Biochemist: A glutamate juts from a helix of lactoylglutathione lyase, at the site a 94-residue minibinder is designed to cover.

The target sequence is MTPTAIDHVVLYAADVDETAAFYERCGMTRETFAGGRVAVTFGDAKINLHRAGDEYVPHARAPTSGAADFCLLVDETASEAAEQLEREGIAVVEGPVEKTGARGPMTSVYVNDPDGNLVEFASYG

The binder starts as SAVESGKERYRQADRETMQLIKELKAAVAEGSPEALDIARRTRAKLDEAEGIIEELARLAGGDPEILHMVEGMQLQVSSLQRKIAAQIAELEAQ

Here is the predicted structure of the unmutated complex.
Amino acid sequence: MTPTAIDHVVLYAADVDETAAFYERCGMTRETFAGGRVAVTFGDAKINLHRAGDEYVPHARAPTSGAADFCLLVDETASEAAEQLEREGIAVVEGPVEKTGARGPMTSVYVNDPDGNLVEFASYG
Amino acid sequence: SAVESGKERYRQADRETMQLIKELKAAVAEGSPEALDIARRTRAKLDEAEGIIEELARLAGGDPEILHMVEGMQLQVSSLQRKIAAQIAELEAQ
Repeated sequence: MTPTAIDHVVLYAADVDETAAFYERCGMTRETFAGGRVAVTFGDAKINLHRAGDEYVPHARAPTSGAADFCLLVDETASEAAEQLEREGIAVVEGPVEKTGARGPMTSVYVNDPDGNLVEFASYG
Repeated sequence: SAVESGKERYRQADRETMQLIKELKAAVAEGSPEALDIARRTRAKLDEAEGIIEELARLAGGDPEILHMVEGMQLQVSSLQRKIAAQIAELEAQ
């Protein structure tokens, strides 16, 4: 067996509509599926949103809002991404700063989503 | 410019809010008697951030790009205000 990509991840949101709107401001697209479940899509992947306290089965054993850290790649420079985030009224927590990603050196900008998840936007240049 | 100065003040208020939230989480986890005071200071910092947003809205002069930014800032502050209000209510009930 050989995994080839992440198809999707799950976030546990106190307010699913608020969280979806946040990721739309980050450049993702909101979609509804499976009779009213919400996702946000980007590239070839998506984030499925579970309402915290009313999670769809199956779910993580300890479904916890705000516990996620993840990195999203962007085509823009980290400085351009930071400017776009600020134009959307999203506060930058850290960056642009140099970091190391899976492919080597990259530049990153960090924000928090509505549940306090740490969202990194990274550019390999 | 007054808009750029306002954006800088908003970022500083946001950084201070995040630090207070970090302290609050630790105080709540420890059962510290300081948790309620920290929560109230967090609320005060969010009110300060909202005042900066209102100033930026006035400075916008109808500029749709600045007003769009202000709307996004208000969404974030309002979200945190609801969460801190709930935390304060919980702590006061103890």

How does the binder meet that glutamate?

Structural biologist: It is the target's E18, and binder helix 3 reaches it with S79 and R82, while helix 1 lies by the target's E86 and A91. All structures and outcomes here are computed, not measured, with binding changes reflecting how a prediction rates each variant's interface.

Biochemist: Take the binder mutation S79I. The serine donates a hydrogen bond to the target's E18.

Structural biologist: Predicted binding is weaker, and the variant has no reliable placement on the target. Isoleucine lacks the hydroxyl, and the starting interface may have too little other support to absorb that loss.

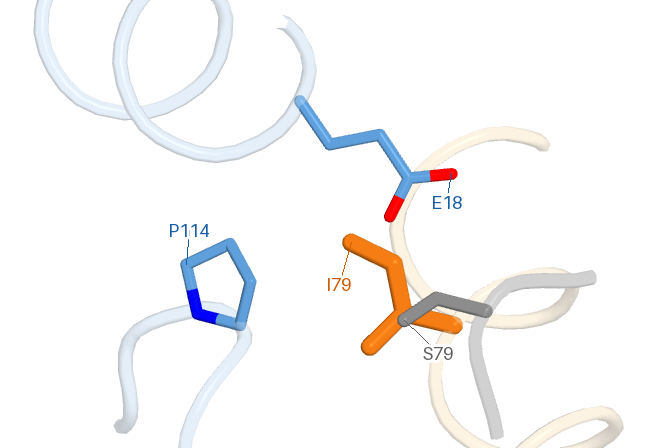
S79I beside target E18 and P114, with the old side chain gray, the new one orange and target residues blue. Only one of the repeated predictions is pictured each time, with dashes for its possible hydrogen bonds; the discussion ignores those that don't recur across predictions.

Biochemist: What about L75F, where the leucine only grazes the target's E18 and R25?

Structural biologist: It ranks worse, with an uncertain binding mode. A rigid ring may be awkward between those long charged side chains, though such slight contacts explain little.

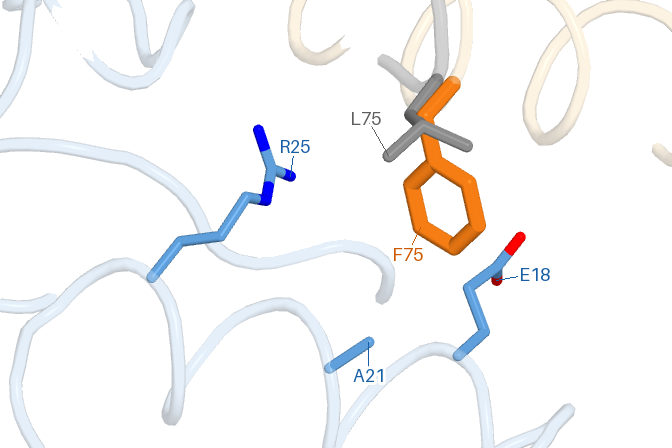
L75F with target E18, A21 and R25.

Biochemist: S79Y replaces the serine bonded to E18 with another hydroxyl-bearing residue.

Structural biologist: That is predicted to be harmful, and no convincing complex emerges. Tyrosine holds its hydroxyl much farther from the backbone, probably too far out to take over serine's role.

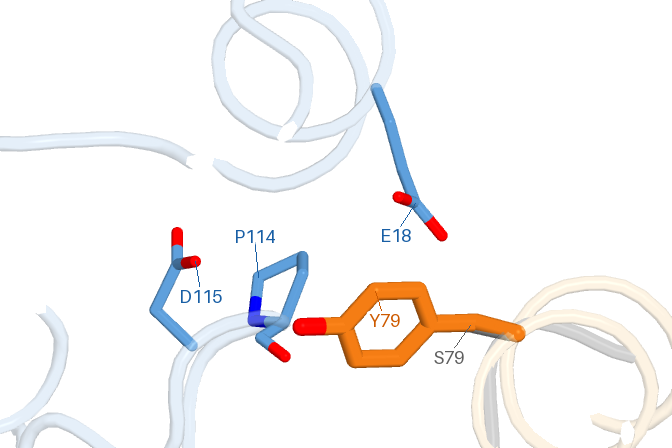
S79Y laid onto the parent's pose, with target E18, P114 and D115.

Biochemist: The binder's M73 rests against the target's G89. What does M73N do?

Structural biologist: Predicted affinity falls, and the docking becomes unreliable. Glycine leaves its backbone exposed, and a long, flexible methionine can plausibly lie across it where a shorter asparagine cannot.

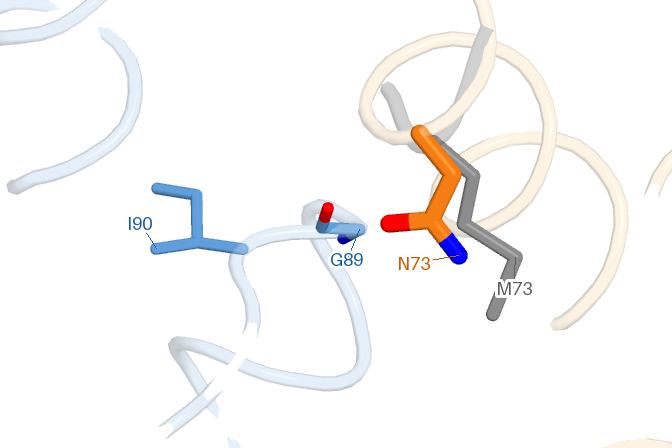
M73N superposed on the parent's pose, near target G89 and I90.

Biochemist: And R82K, at the arginine that forms a salt bridge with the target's E18?

Structural biologist: It is predicted to be neutral. The lysine gives up the bridge and just brushes the target's D15. Positive charge near these acidic residues may be enough, even without a fixed pairing.

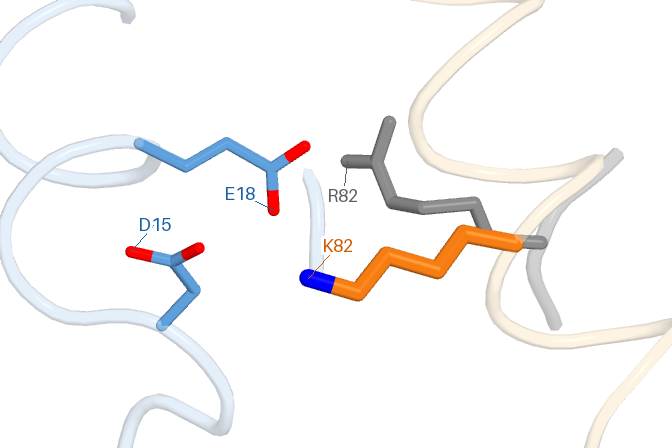
R82K with target D15 and E18.

Biochemist: M69P changes a methionine that leans on the target's R87.

Structural biologist: This variant ranks worse and cannot be placed with confidence. Proline lacks the backbone NH that a helix needs, so it likely distorts helix 3 as well as removing the packing. The parent sequence is still the starting design.

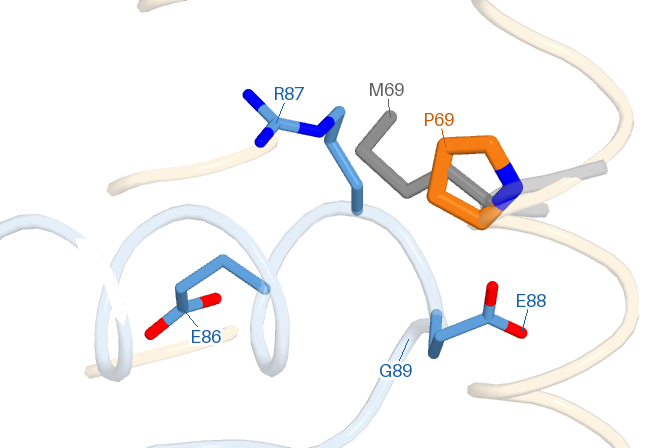
M69P with target E86, R87, E88 and G89.

Biochemist: The binder's K83 hydrogen-bonds to the backbone of the target's P114. How does K83R fare?

Structural biologist: Predicted binding is stronger. Arginine keeps that bond, packs against P114 and D115, and forms salt bridges with the target's E18 and D115. Its broad guanidinium group can engage several acceptors at once, which seems to suit this acidic corner. K83R joins the parent sequence.

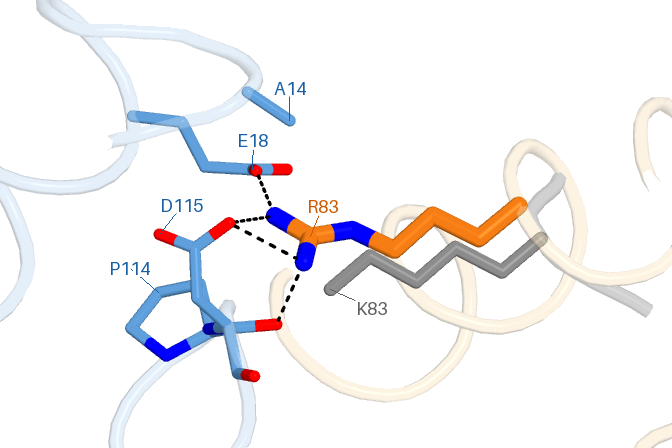
K83R with target A14, E18, P114 and D115.

Biochemist: Then Q76M. The glutamine makes only glancing contact with the target's N112, D113 and P114.

Structural biologist: The mutation is predicted to be beneficial and is carried forward. Methionine packs against the target's F22, D113 and P114, and its nonpolar chain probably suits the phenylalanine and proline rings better than an amide does. Neighbors shift too. The binder's H68 gains a backbone hydrogen bond to the target's R25, E71 forms a salt bridge with that arginine, and L75 settles against E18. Meanwhile M69 leaves the target's E86, and R83 loses its E18 bridge and P114 packing.

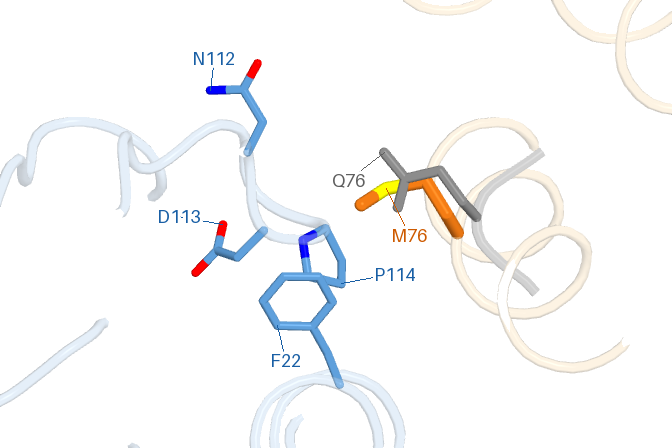
Q76M with target F22, N112, D113 and P114.

Biochemist: The binder's L75 now lies against the target's E18, A21 and F22. What happens with L75D?

Structural biologist: Predicted affinity holds about level, so leucine stays. Aspartate forms a salt bridge with the target's R25, while H68 and E71 lose their bonds to it and R83 regains its E18 bridge and P114 packing. The gains and losses appear to cancel.

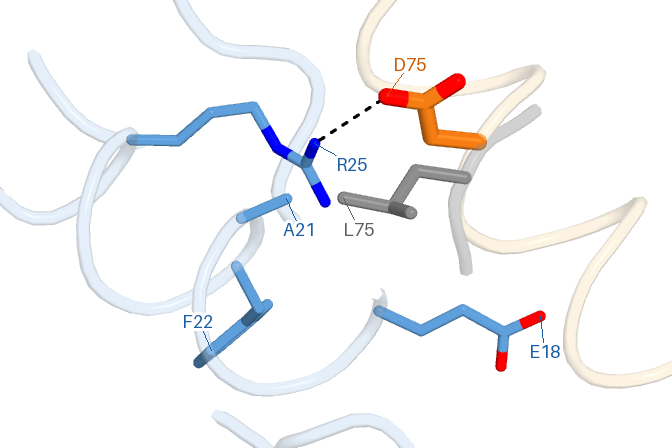
L75D with target E18, A21, F22 and R25.

Biochemist: M76L swaps one nonpolar residue for another, where methionine touches the target's F22, D113 and P114.

Structural biologist: Predicted binding is much weaker. Leucine retains only P114, H68 loses its bond to R25, and L75 comes away from E18 and A21. The position seems to need methionine's unbranched reach to F22 as well as its nonpolar character.

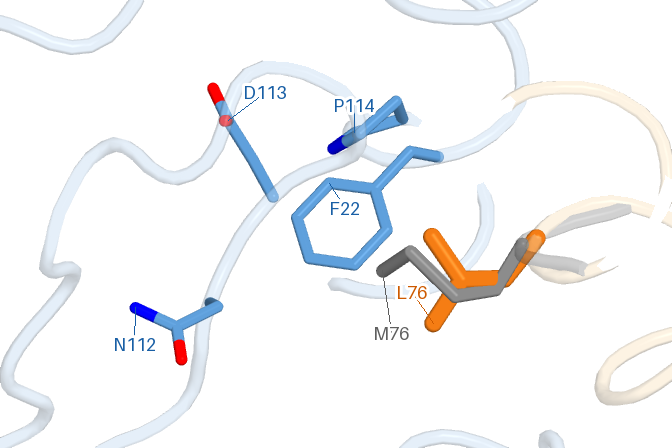
M76L with target F22, N112, D113 and P114.

Biochemist: E71R reverses the charge of the binder glutamate paired with the target's R25.

Structural biologist: It is predicted to be strongly deleterious. The arginine finds no lasting partner, and the same H68 and L75 contacts disappear. Since L75D loses the E71 bridge at no net cost, repulsion from R25 may matter more than the missing bridge.

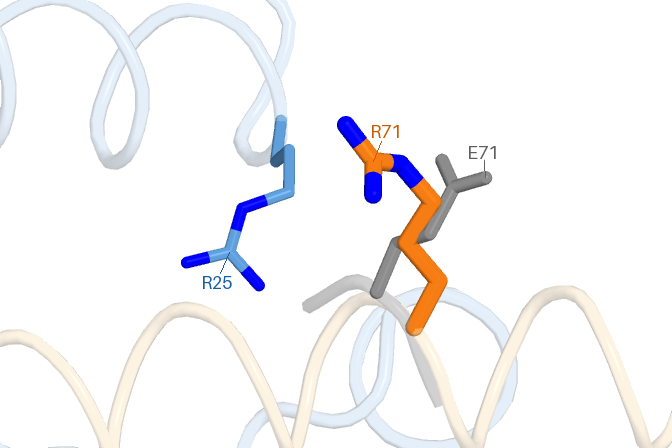
E71R with target R25.

Biochemist: On helix 1, the binder's own K25 has no persistent contact with the target. What about K25E?

Structural biologist: The variant ranks far worse, with no dependable docked structure. The parent's contacts don't explain that. Added negative charge may be unwelcome near an acidic target surface, or it may unsettle the binder itself.

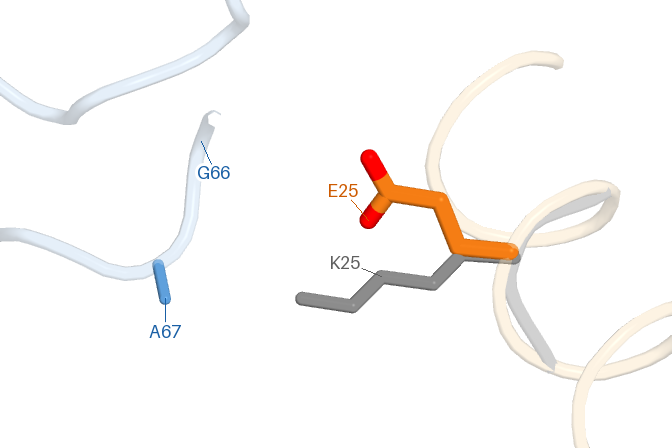
K25E overlaid on the parent's pose, with target G66 and A67.

Biochemist: M73L puts leucine in place of the methionine lying on the target's G89.

Structural biologist: Predicted affinity falls sharply, and the binder's position becomes uncertain. Polar asparagine and nonpolar leucine are both shorter and branched, which suggests that methionine's shape is what counts here. The parent sequence still carries just K83R and Q76M.

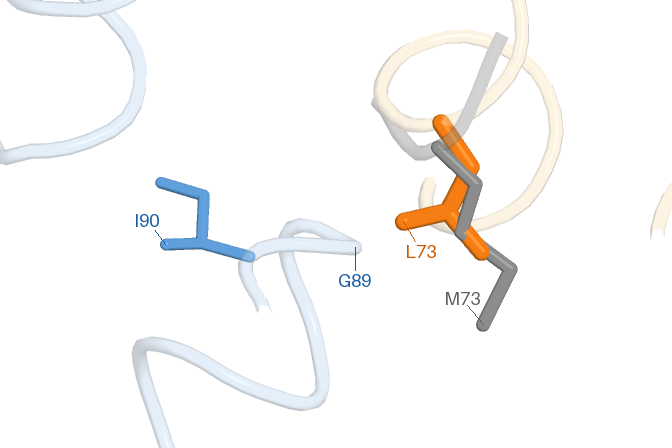
M73L laid onto the parent's pose, beside target G89 and I90.

Biochemist: The binder's D14, on helix 1, sits against the target's A91. What does D14F do?

Structural biologist: Predicted binding is far stronger, and F14 enters the parent sequence. The ring packs against the target's A91, V93 and N112, and the binder's R15 also meets V93. Covering a largely nonpolar patch with a ring instead of a carboxylate probably accounts for the gain. R83 recovers its E18 bridge and P114 packing, although E71 loses its bridge to R25 and L75 leaves E18 and A21.

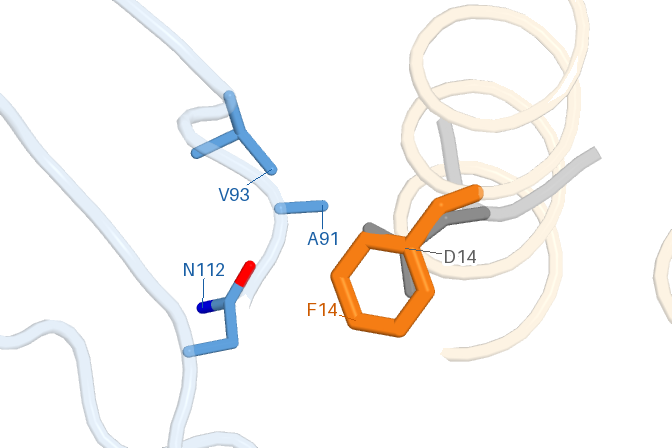
D14F with target A91, V93 and N112.

Biochemist: R82F places the same ring where arginine pairs with the target's E18.

Structural biologist: That is predicted to be very harmful. Phenylalanine makes no stable contact, and M76 slips off the target's D113. Lysine was tolerated in the starting design, so the likely problem is removing positive charge from beside an acidic surface.

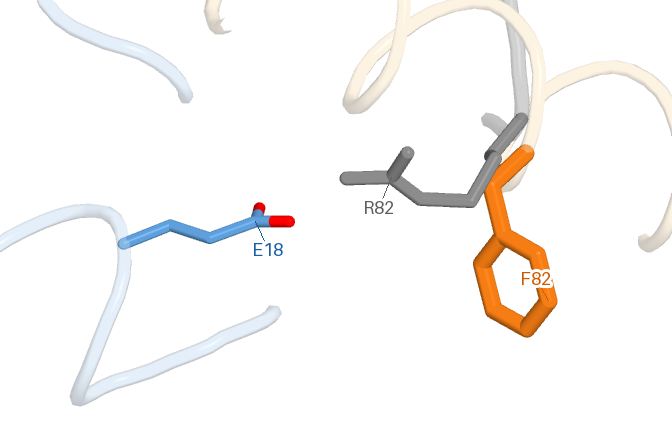
R82F with target E18.

Biochemist: The binder's M18 packs against the target's N112. How does M18W compare?

Structural biologist: It ranks about the same, and methionine is retained. Tryptophan hydrogen-bonds to N112 and packs against the target's N112, D115 and G116. The binder's Y10 gains contact with A91, but F14 loses V93, so the larger ring may add contacts at its neighbor's expense.

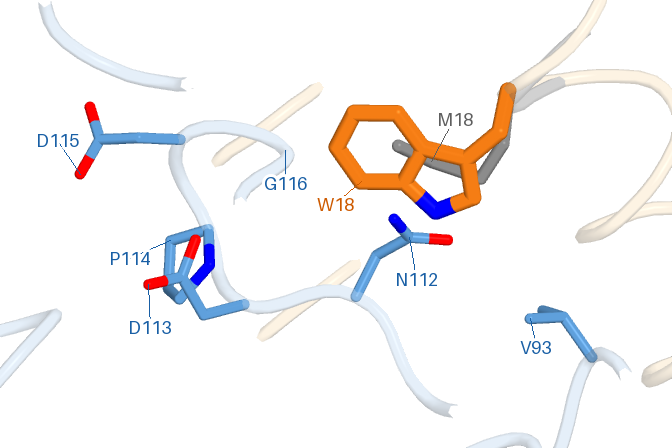
M18W with target V93, N112, D113, P114, D115 and G116.

Biochemist: What about S79I in the present parent sequence, where the serine still hydrogen-bonds to the target's E18?

Structural biologist: Here it is predicted to be helpful, and it is kept. Isoleucine packs against E18, presumably along the nonpolar part of its side chain. The same mutation ranked worse in the starting design. With F14, M76 and R83 supporting the interface, the hydrogen bond may have become dispensable, though no variant shows which of them makes the difference.

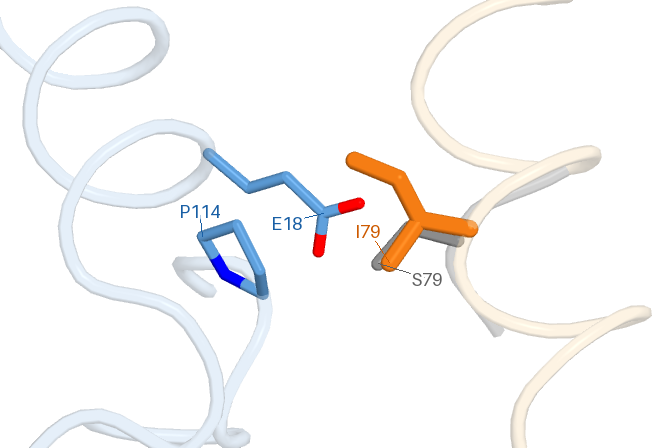
S79I with target E18 and P114.

Biochemist: Which design ranks best overall?

Structural biologist: The one combining D14F, Q76M, S79I and K83R. It ranks far better than the start, and its interface is predicted with confidence.

Its sequence is SAVESGKERYRQAFRETMQLIKELKAAVAEGSPEALDIARRTRAKLDEAEGIIEELARLAGGDPEILHMVEGMQLMVSILQRRIAAQIAELEAQ

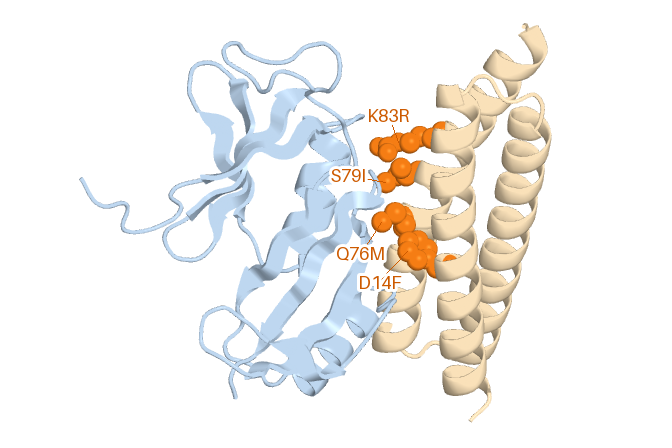
The final complex, with the target pale blue, the binder pale orange and side chains that differ from the start as orange spheres.

Biochemist: So what does this target want from a binder?

Structural biologist: The predictions favor nonpolar packing alongside positive charge. On the binder, that means an aromatic ring at 14 over the target's A91 and V93, methionine at 76 against F22 and P114, and methionine at 73 across G89. Arginine at 83 engages the target's E18, D115 and P114 backbone, while 82 needs a positive residue, with lysine an apparent alternative to arginine. Isoleucine at 79 is favored only in the more developed interface.

Around that core, the binder's R11 pairs with the target's E86, H68 hydrogen-bonds to E88, G72 makes a backbone hydrogen bond to R25, and K25 now bonds to the backbone of D115. Binder positions 18 and 75 allow some variation. The predictions disfavor shorter, branched replacements at 73 and 76, proline at 69, charge reversal at 25 or 71, and aromatic rings at 75, 79 or 82, at least in the parent sequences where each was tried.